Student: What surface does this nanobody cover on its target, a histidine kinase from Cellvibrionaceae?

Tutor: It covers a helical face that mixes hydrophobic side chains with polar and charged ones. All the structures and binding outcomes here come from computation, not measurement.

Student: The target sequence is: MTSSVDAETLTMLKDVMEDDFDTLITTYVDDVVARIPRLKAALGSQNFEDLRHCAHSLKGSSSNLGALPLADLCMQVETLAKEMCVEGVEPLLTQIETEFHQVKAQLEAF

The starting nanobody is: EVQLVESGGGLVQAGGSLRLSCVASGIIDEDSLMAWYRQPPGNERDWVATIIGDIEAYADSVKGRFTVSRDNAKNTLYLQMNSLEPEDTATYYCWDHIGSIWGQGTLVTVSS

Folding the sequences together gives this model.
Amino acid sequence: MTSSVDAETLTMLKDVMEDDFDTLITTYVDDVVARIPRLKAALGSQNFEDLRHCAHSLKGSSSNLGALPLADLCMQVETLAKEMCVEGVEPLLTQIETEFHQVKAQLEAF
Amino acid sequence: EVQLVESGGGLVQAGGSLRLSCVASGIIDEDSLMAWYRQPPGNERDWVATIIGDIEAYADSVKGRFTVSRDNAKNTLYLQMNSLEPEDTATYYCWDHIGSIWGQGTLVTVSS
Repeated sequence: MTSSVDAETLTMLKDVMEDDFDTLITTYVDDVVARIPRLKAALGSQNFEDLRHCAHSLKGSSSNLGALPLADLCMQVETLAKEMCVEGVEPLLTQIETEFHQVKAQLEAF
Repeated sequence: EVQLVESGGGLVQAGGSLRLSCVASGIIDEDSLMAWYRQPPGNERDWVATIIGDIEAYADSVKGRFTVSRDNAKNTLYLQMNSLEPEDTATYYCWDHIGSIWGQGTLVTVSS
């Protein structure tokens, strides 16, 4: 599948939530916009616990909305943070930003 | 297999508070999207609140009065309801996205 968000997952959520689906999407998008700078700040200060926690939470919310490539990137950051490893994290945060832009576009167009 | 059991409903005076619990009897993903819905007597089921990881979303009608939370150690979803009004009278249901399952519901009656 080439999409950033699984359409079957979104269809099911929208069927359950109806008119309130947009509120959930807006809340998620706003959360991710705020979370990406927190990931970068945690990396810059080498605060591995904050990095791990922030990545873990983003992984969970993204997975539940069907944004599986984004969730996978977050899992990789989480794994490196558990190992207290800085190397490789910055490129992953860049990939998370890029993937999020695709996720946002697909969620808002849904 | 997972089952959801709501509790904590009852009769309360307007302006009062209640805390609802939803206990899962099986394994629930700690980051699973879970939600509270309510069905007023004679009406359709309405969304109340959703939790995904640490993200909370609320219907406009309950924002500022209700708080959803989760205790993963106890496999329990909570709904703290403050400043209750007669219009909050409904059967409240817990829902789990991953299992696509609903609880049996707990009745909340708010008297004026």

Numbering runs sequentially along each chain, with no antibody scheme. What does the substitution L33N do?

Tutor: The binder's Leu33, in CDR1, packs against the target's Leu13 and Asn64, and its backbone hydrogen-bonds to Asn64. The substitution is expected to hurt badly. No reliable pose emerges, so new contacts are unknown, but a polar amide probably makes a poor partner for Leu13.

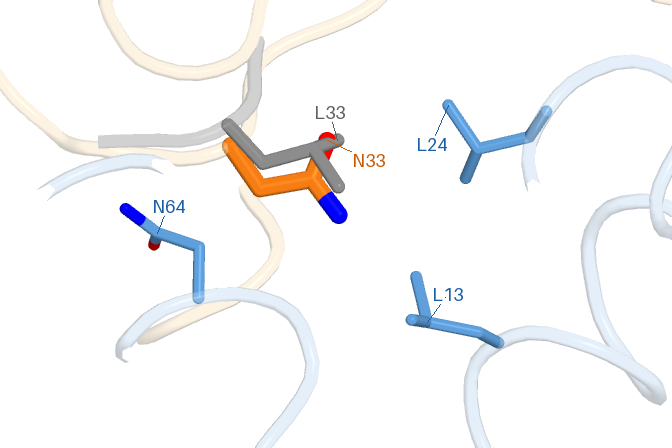
L33N is shown near the target's Leu13, Leu24 and Asn64, with the old side chain gray, the new one orange and target residues blue. The close-ups each come from a single predicted structure, whose polar contacts are dashed; only those that persist from model to model count as bonds in the text.

Student: What about D54H, in CDR2?

Tutor: The binder's Asp54 forms a salt bridge with the target's Arg35. Histidine is expected to hurt, and this candidate's placement is also uncertain. Losing the negative charge opposite the arginine is a plausible cause.

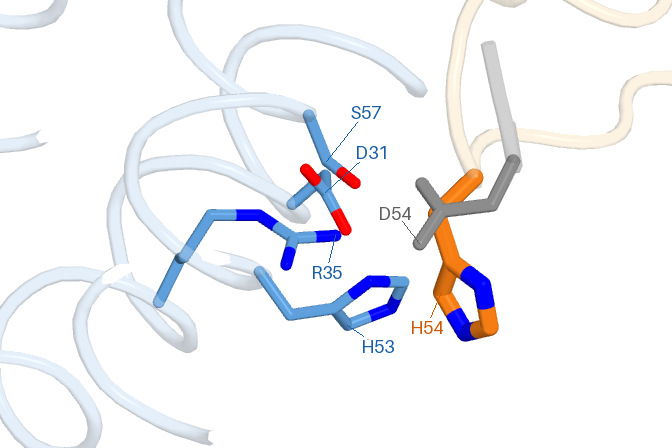
D54H is shown with the target's Asp31, Arg35, His53 and Ser57.

Student: How does E30D+S32G fare?

Tutor: In CDR1, Glu30 hydrogen-bonds to the target's His56, while Ser32 only grazes its Asn64. The pair is expected to make little difference. Asp30 has no stable contact and Gly32 still grazes Asn64, so the lost hydrogen bond seems dispensable. The starting design remains the current lead.

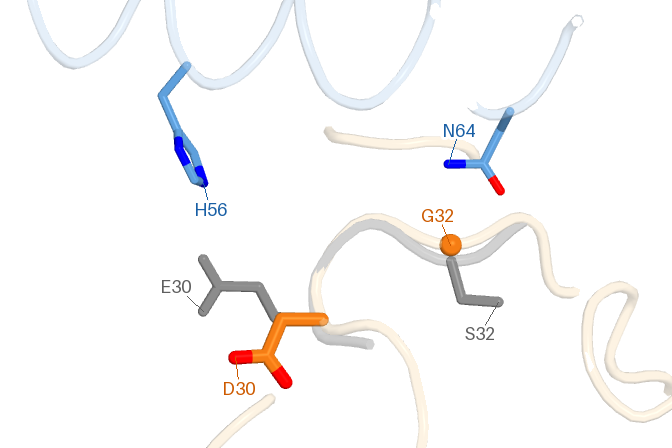
E30D+S32G is shown with the target's His56 and Asn64.

Student: What happens with H97S, in CDR3?

Tutor: The binder's His97 rests on the target's Met12 and Leu13. Putting serine there is expected to hurt. It only brushes Met12 and Asn64, and is probably too small to cover the hydrophobic patch.

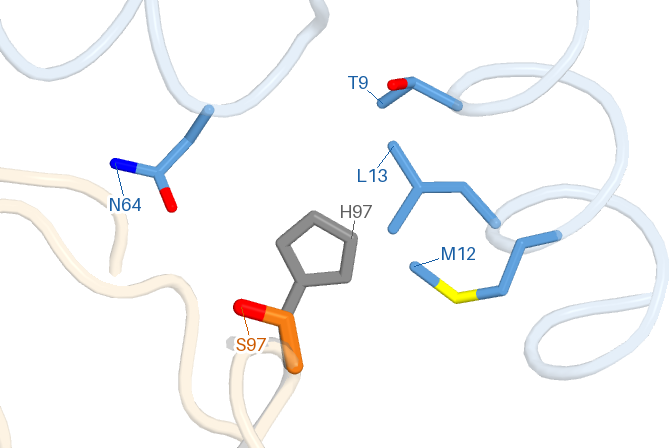
H97S is shown with the target's Thr9, Met12, Leu13 and Asn64.

Student: And H97F?

Tutor: This replaces the same histidine over Met12 and Leu13, and it is expected to help. Phe97 keeps both partners and reaches the target's Thr9, while the binder's Trp102 gains contact with the target's Val16. A large nonpolar ring likely suits this patch better than a polar one. This candidate becomes the current lead.

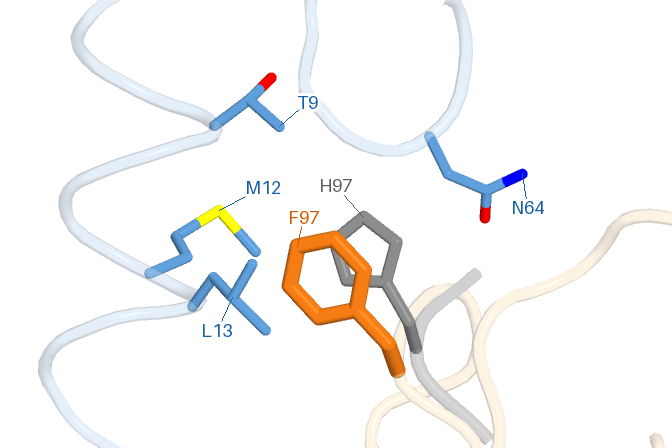
H97F is shown with the target's Thr9, Met12, Leu13 and Asn64.

Student: What does W95Y do to that design?

Tutor: Trp95, also in CDR3, spans the target's Leu13 and Val16. The substitution is expected to hurt. Tyr95 holds only Val16, and other contacts shift, with the binder's Tyr37 leaving Val16. Tryptophan's broader double ring may be needed to cover both residues.

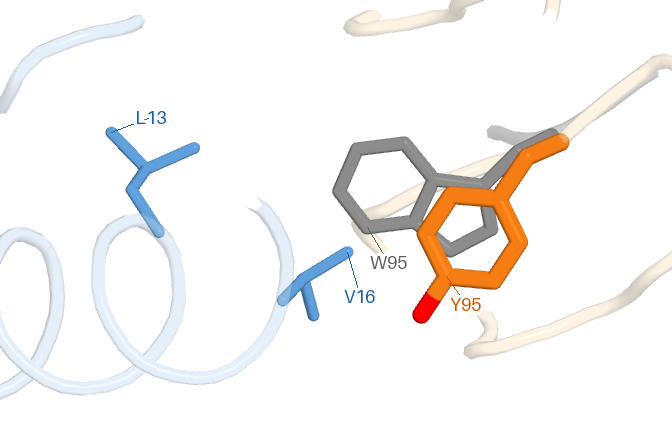
W95Y is shown with the target's Leu13 and Val16.

Student: How about L33I?

Tutor: Leu33 has its packing on Leu13 and Asn64 and its backbone bond to Asn64. Isomer or not, isoleucine is expected to hurt severely. It packs on the same residues, but the hydrogen bond disappears and the binder's Asp54 comes near the like-charged Asp31 of the target. Branching next to the backbone may fit poorly here.

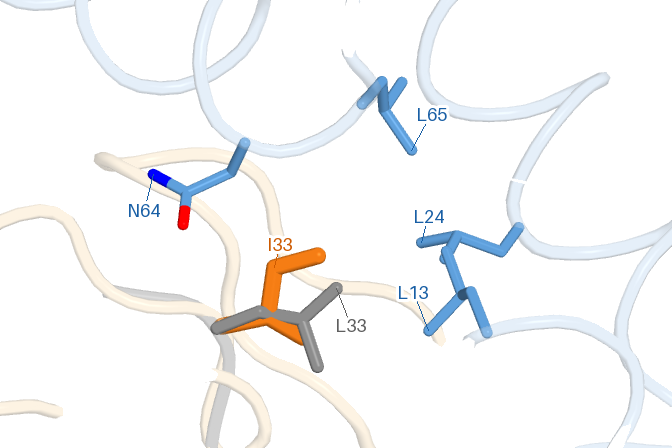
L33I is shown with the target's Leu13, Leu24, Asn64 and Leu65.

Student: What comes of G53A?

Tutor: Gly53, in CDR2, has no lasting contact with the target. Adding a methyl group is expected to help. Ala53 packs on the target's Ser57 and Ser61, presumably filling a small gap, and the binder's Thr50 gains the target's Leu24. The predicted gain comes even though the binder's Ile55 leaves Thr27 and its Asp54 nears the target's Asp31. The current lead now carries H97F+G53A.

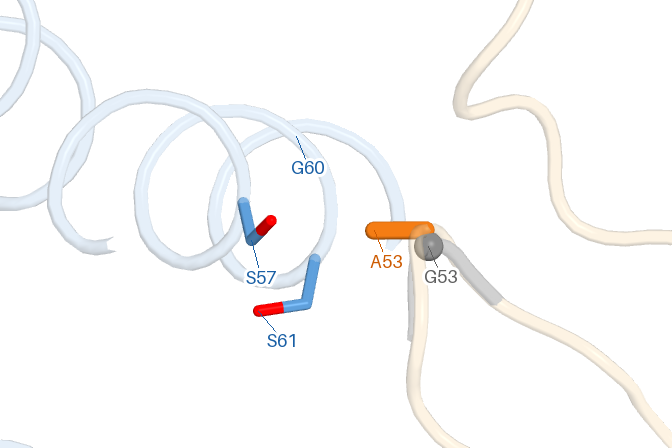
G53A is shown with the target's Ser57, Gly60 and Ser61.

Student: And S32Y?

Tutor: The binder's Ser32 makes only glancing contact with Asn64. Tyrosine is expected to hurt. It touches Asn64 just as lightly, so the contacts do not explain the result.

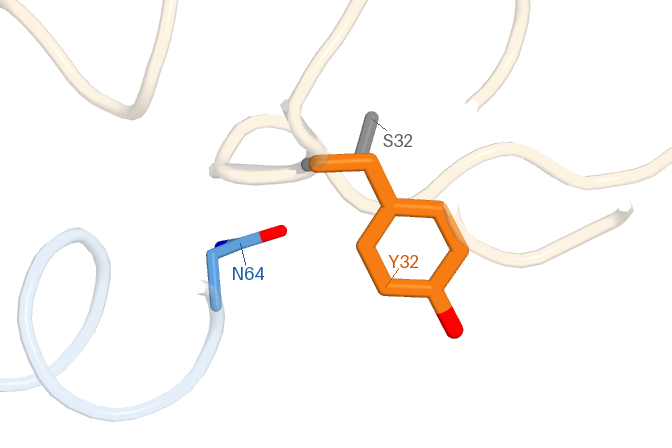
S32Y is shown with the target's Asn64.

Student: What about D54E?

Tutor: Asp54 now bridges to the target's Arg35, hydrogen-bonds to its Ser57 and lies near its Asp31. Binding is expected to stay about the same. Glu54 keeps the Arg35 and Ser57 bonds, avoids Asp31, adds a hydrogen bond to the target's His53 and packs on His53 and Ser57. Taken with the histidine result, this suggests that charge matters more than length. The current lead keeps Asp54.

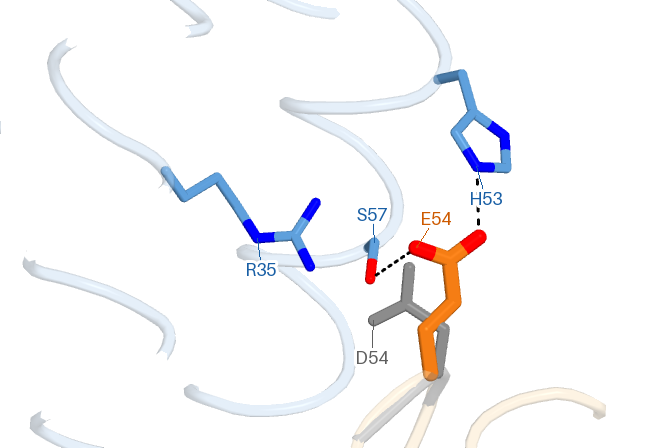
D54E is shown with the target's Arg35, His53 and Ser57.

Student: How does L33I behave with Ala53 in place?

Tutor: Leu33 still contacts Leu13 and Asn64, backbone bond included. Once again isoleucine is expected to hurt greatly. This time it retains all those contacts, though the binder's Asp31 loses a hydrogen bond to the target's His56. Loss of the Asn64 bond therefore cannot be the general explanation. Leucine's exact shape may matter, but the contacts leave that unsettled.

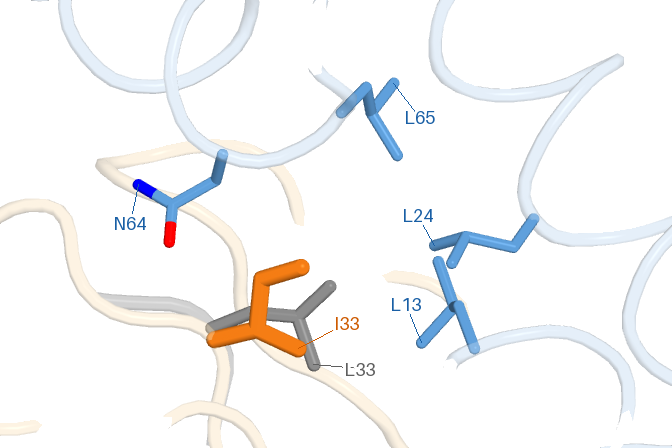
L33I is shown on this background with the target's Leu13, Leu24, Asn64 and Leu65.

Student: What is the prediction for T50I+A53N?

Tutor: In CDR2, Thr50 lies against the target's Leu24, and Ala53 against its Ser57 and Ser61. Together the substitutions are expected to hurt a great deal. Ile50 adds the target's Met17, and Asn53 trades its packing for a hydrogen bond to the Ser57 backbone. The binder's Trp47 loses Met17 and its Ile52 loses Leu65. The extra bulk may displace these neighbors, but neither substitution can be blamed individually.

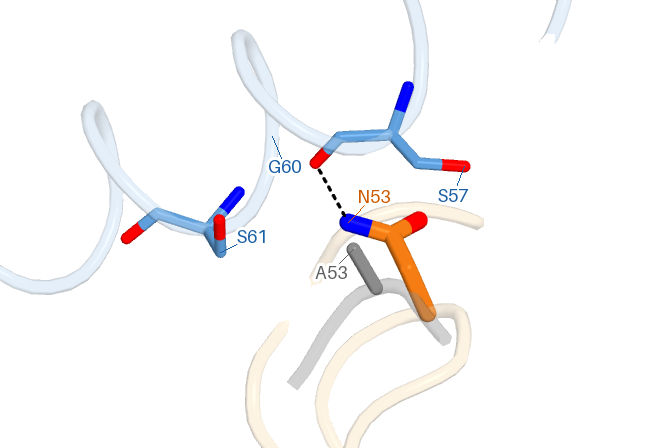
A53N is shown with the target's Ser57, Gly60 and Ser61.

Student: And L33A?

Tutor: This shortens the leucine that sits on Leu13 and Asn64, which is expected to hurt heavily. Ala33 keeps its Asn64 contacts but misses Leu13. The binder's Trp95 also loses Leu13, and its Ile52 loses Leu65. Leucine seems to supply a fit that also supports the surrounding packing.

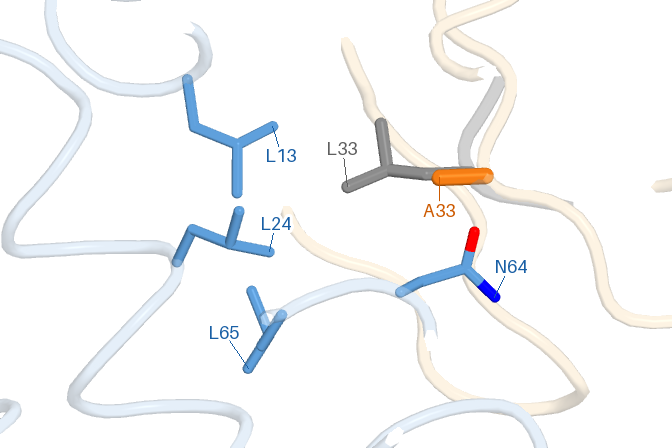
L33A is shown with the target's Leu13, Leu24, Asn64 and Leu65.

Student: How does E30S+W95Y compare with the current lead?

Tutor: Glu30 bonds to the target's His56, and Trp95 covers its Leu13 and Val16. This candidate is expected to hurt binding sharply. Ser30 hardly reaches His56, Tyr95 keeps only Val16, and the binder's Phe97 moves from Thr9 and Met12 toward Val16 and Met17. W95Y alone was already unfavorable on an earlier design, so it probably contributes, though the serine's share is unknown.

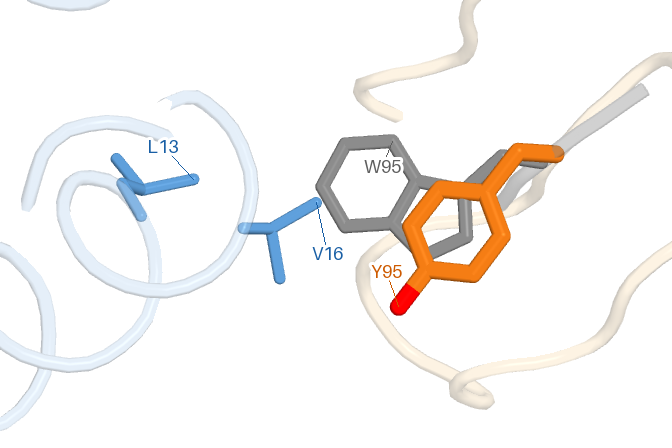
W95Y is shown with the target's Leu13 and Val16.

Student: What about W95L?

Tutor: The same tryptophan over Leu13 and Val16 gives way to leucine, and that is expected to hurt by a wide margin. Leu95 just skims Val16, and Phe97 again shifts toward Val16 and Met17, perhaps into the vacated space. Hydrophobicity without tryptophan's size appears insufficient.

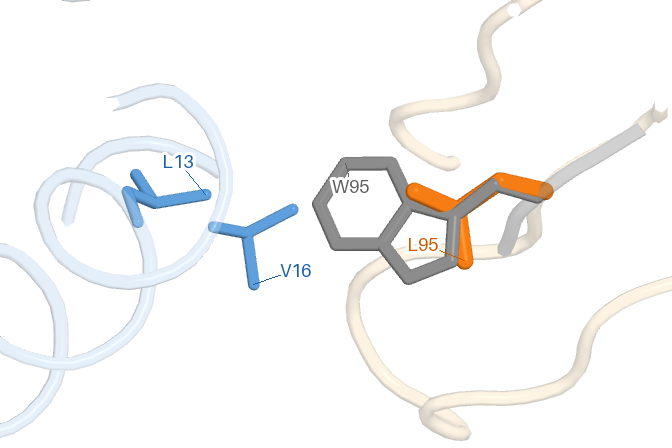
W95L is shown with the target's Leu13 and Val16.

Student: What does F97S+S100T do?

Tutor: Phe97 covers the target's Thr9, Met12 and Leu13, while Ser100, also in CDR3, has no consistent partner. The combination is expected to hurt considerably. Both new residues merely graze Met12, Ser97 also brushes Asn64, and Trp95 loses Leu13. Removing the ring is the likelier cause, given the earlier serine at 97, but Thr100 is never seen alone.

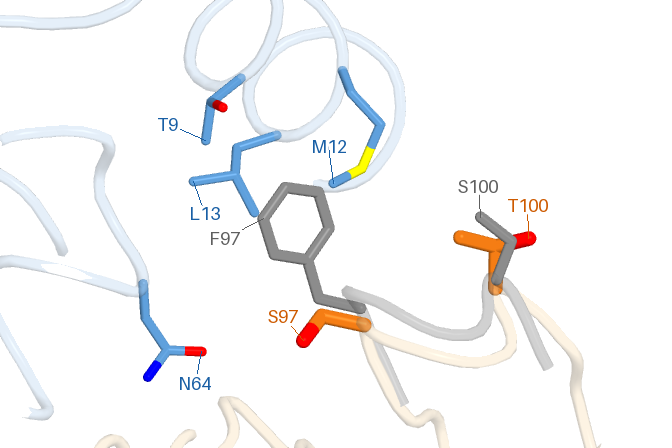
F97S+S100T is shown with the target's Thr9, Met12, Leu13 and Asn64.

Student: And S32G+I52M?

Tutor: Ser32 lightly touches Asn64, and Ile52, in CDR2, packs on the target's Ser61, Asn64 and Leu65. These substitutions are expected to help. Met52 keeps those partners and extends to the target's Leu24 and Tyr28. Gly32 still grazes Asn64, the binder's Ile55 gains Ser61, and its Glu30 lets go of His56. Methionine's long, flexible chain may fill the hydrophobic space better, although no candidate separates its effect from the glycine's. Both enter the current lead.

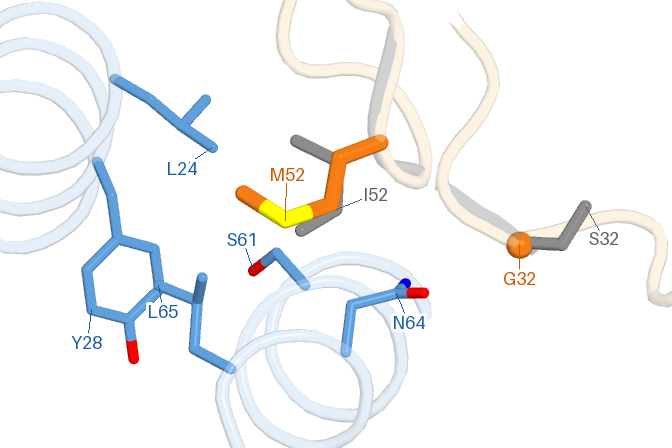
S32G+I52M is shown with the target's Leu24, Tyr28, Ser61, Asn64 and Leu65.

Student: How does F97D fare?

Tutor: Phe97 is still lying on Thr9, Met12 and Leu13. Aspartate is expected to hurt. It keeps only a faint contact with Leu13, and a short, charged side chain is probably ill suited to that nonpolar surface.

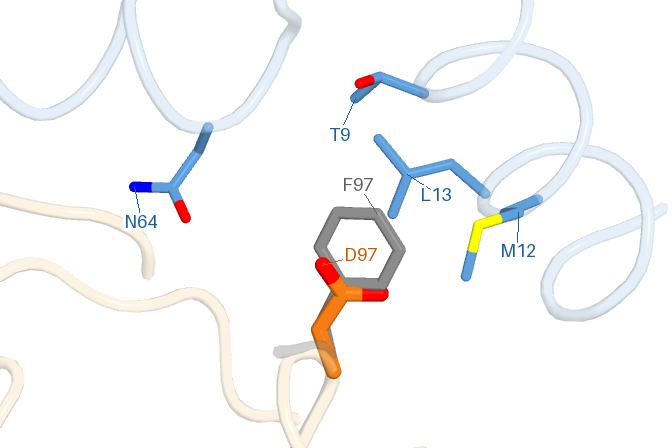
F97D is shown with the target's Thr9, Met12, Leu13 and Asn64.

Student: What about T50V+I55Q?

Tutor: Thr50 meets the target's Leu24, and Ile55, also in CDR2, meets its Tyr28, Asp31 and Ser61. The pair is expected to hurt markedly. Val50 scarcely contacts Leu24. Gln55 hydrogen-bonds to the target's Asp31 and Ser61 but leaves Tyr28, and the binder's Ala53 loses the target's Ser57. The new polar bonds may not repay the lost packing, though the two effects cannot be separated.

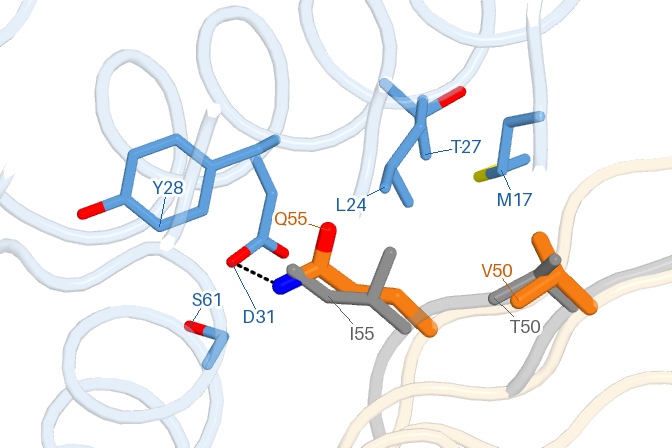
T50V+I55Q is shown with the target's Met17, Leu24, Thr27, Tyr28, Asp31 and Ser61.

Student: Which design comes out best overall?

Tutor: The one carrying S32G+I52M+G53A+H97F. It is predicted to bind far better than the start, and its interface is modelled with confidence.

Its sequence is: EVQLVESGGGLVQAGGSLRLSCVASGIIDEDGLMAWYRQPPGNERDWVATIMADIEAYADSVKGRFTVSRDNAKNTLYLQMNSLEPEDTATYYCWDFIGSIWGQGTLVTVSS

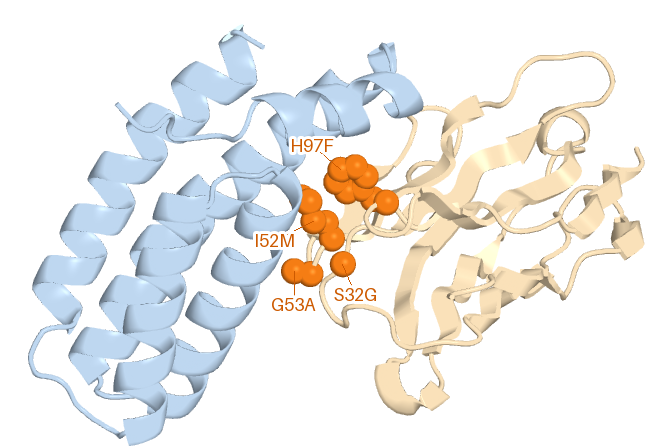
The final complex is shown with the target pale blue, the binder pale orange and the side chains that differ from the start as orange spheres.

Student: So what does this target want from a binder?

Tutor: The predictions favor close hydrophobic coverage of the target's Met12, Leu13 and Val16. On the binder, that means a large nonpolar ring at 97, tryptophan at 95 and specifically leucine at 33, whose backbone also bonds to the target's Asn64. The framework's Tyr37, Trp47 and Trp102 add packing around the target's Val16 and Met17, though they are never varied.

In CDR2, they favor a small alanine at 53 against the target's Ser57, Gly60 and Ser61, and an acidic residue at 54 facing its Arg35. Methionine at 52, reaching the target's Leu24, Tyr28 and Leu65, is favored alongside glycine at 32. Thr50 and Ile55 look worth keeping, though they are only changed in paired substitutions.

They disfavor shrinking Trp95, placing small polar or acidic residues at 97, putting tyrosine at 32, and replacing Leu33, even with isoleucine. Extra hydrogen bonds bring no predicted gain in these candidates, so the side chains to prefer are those that preserve and extend the packing.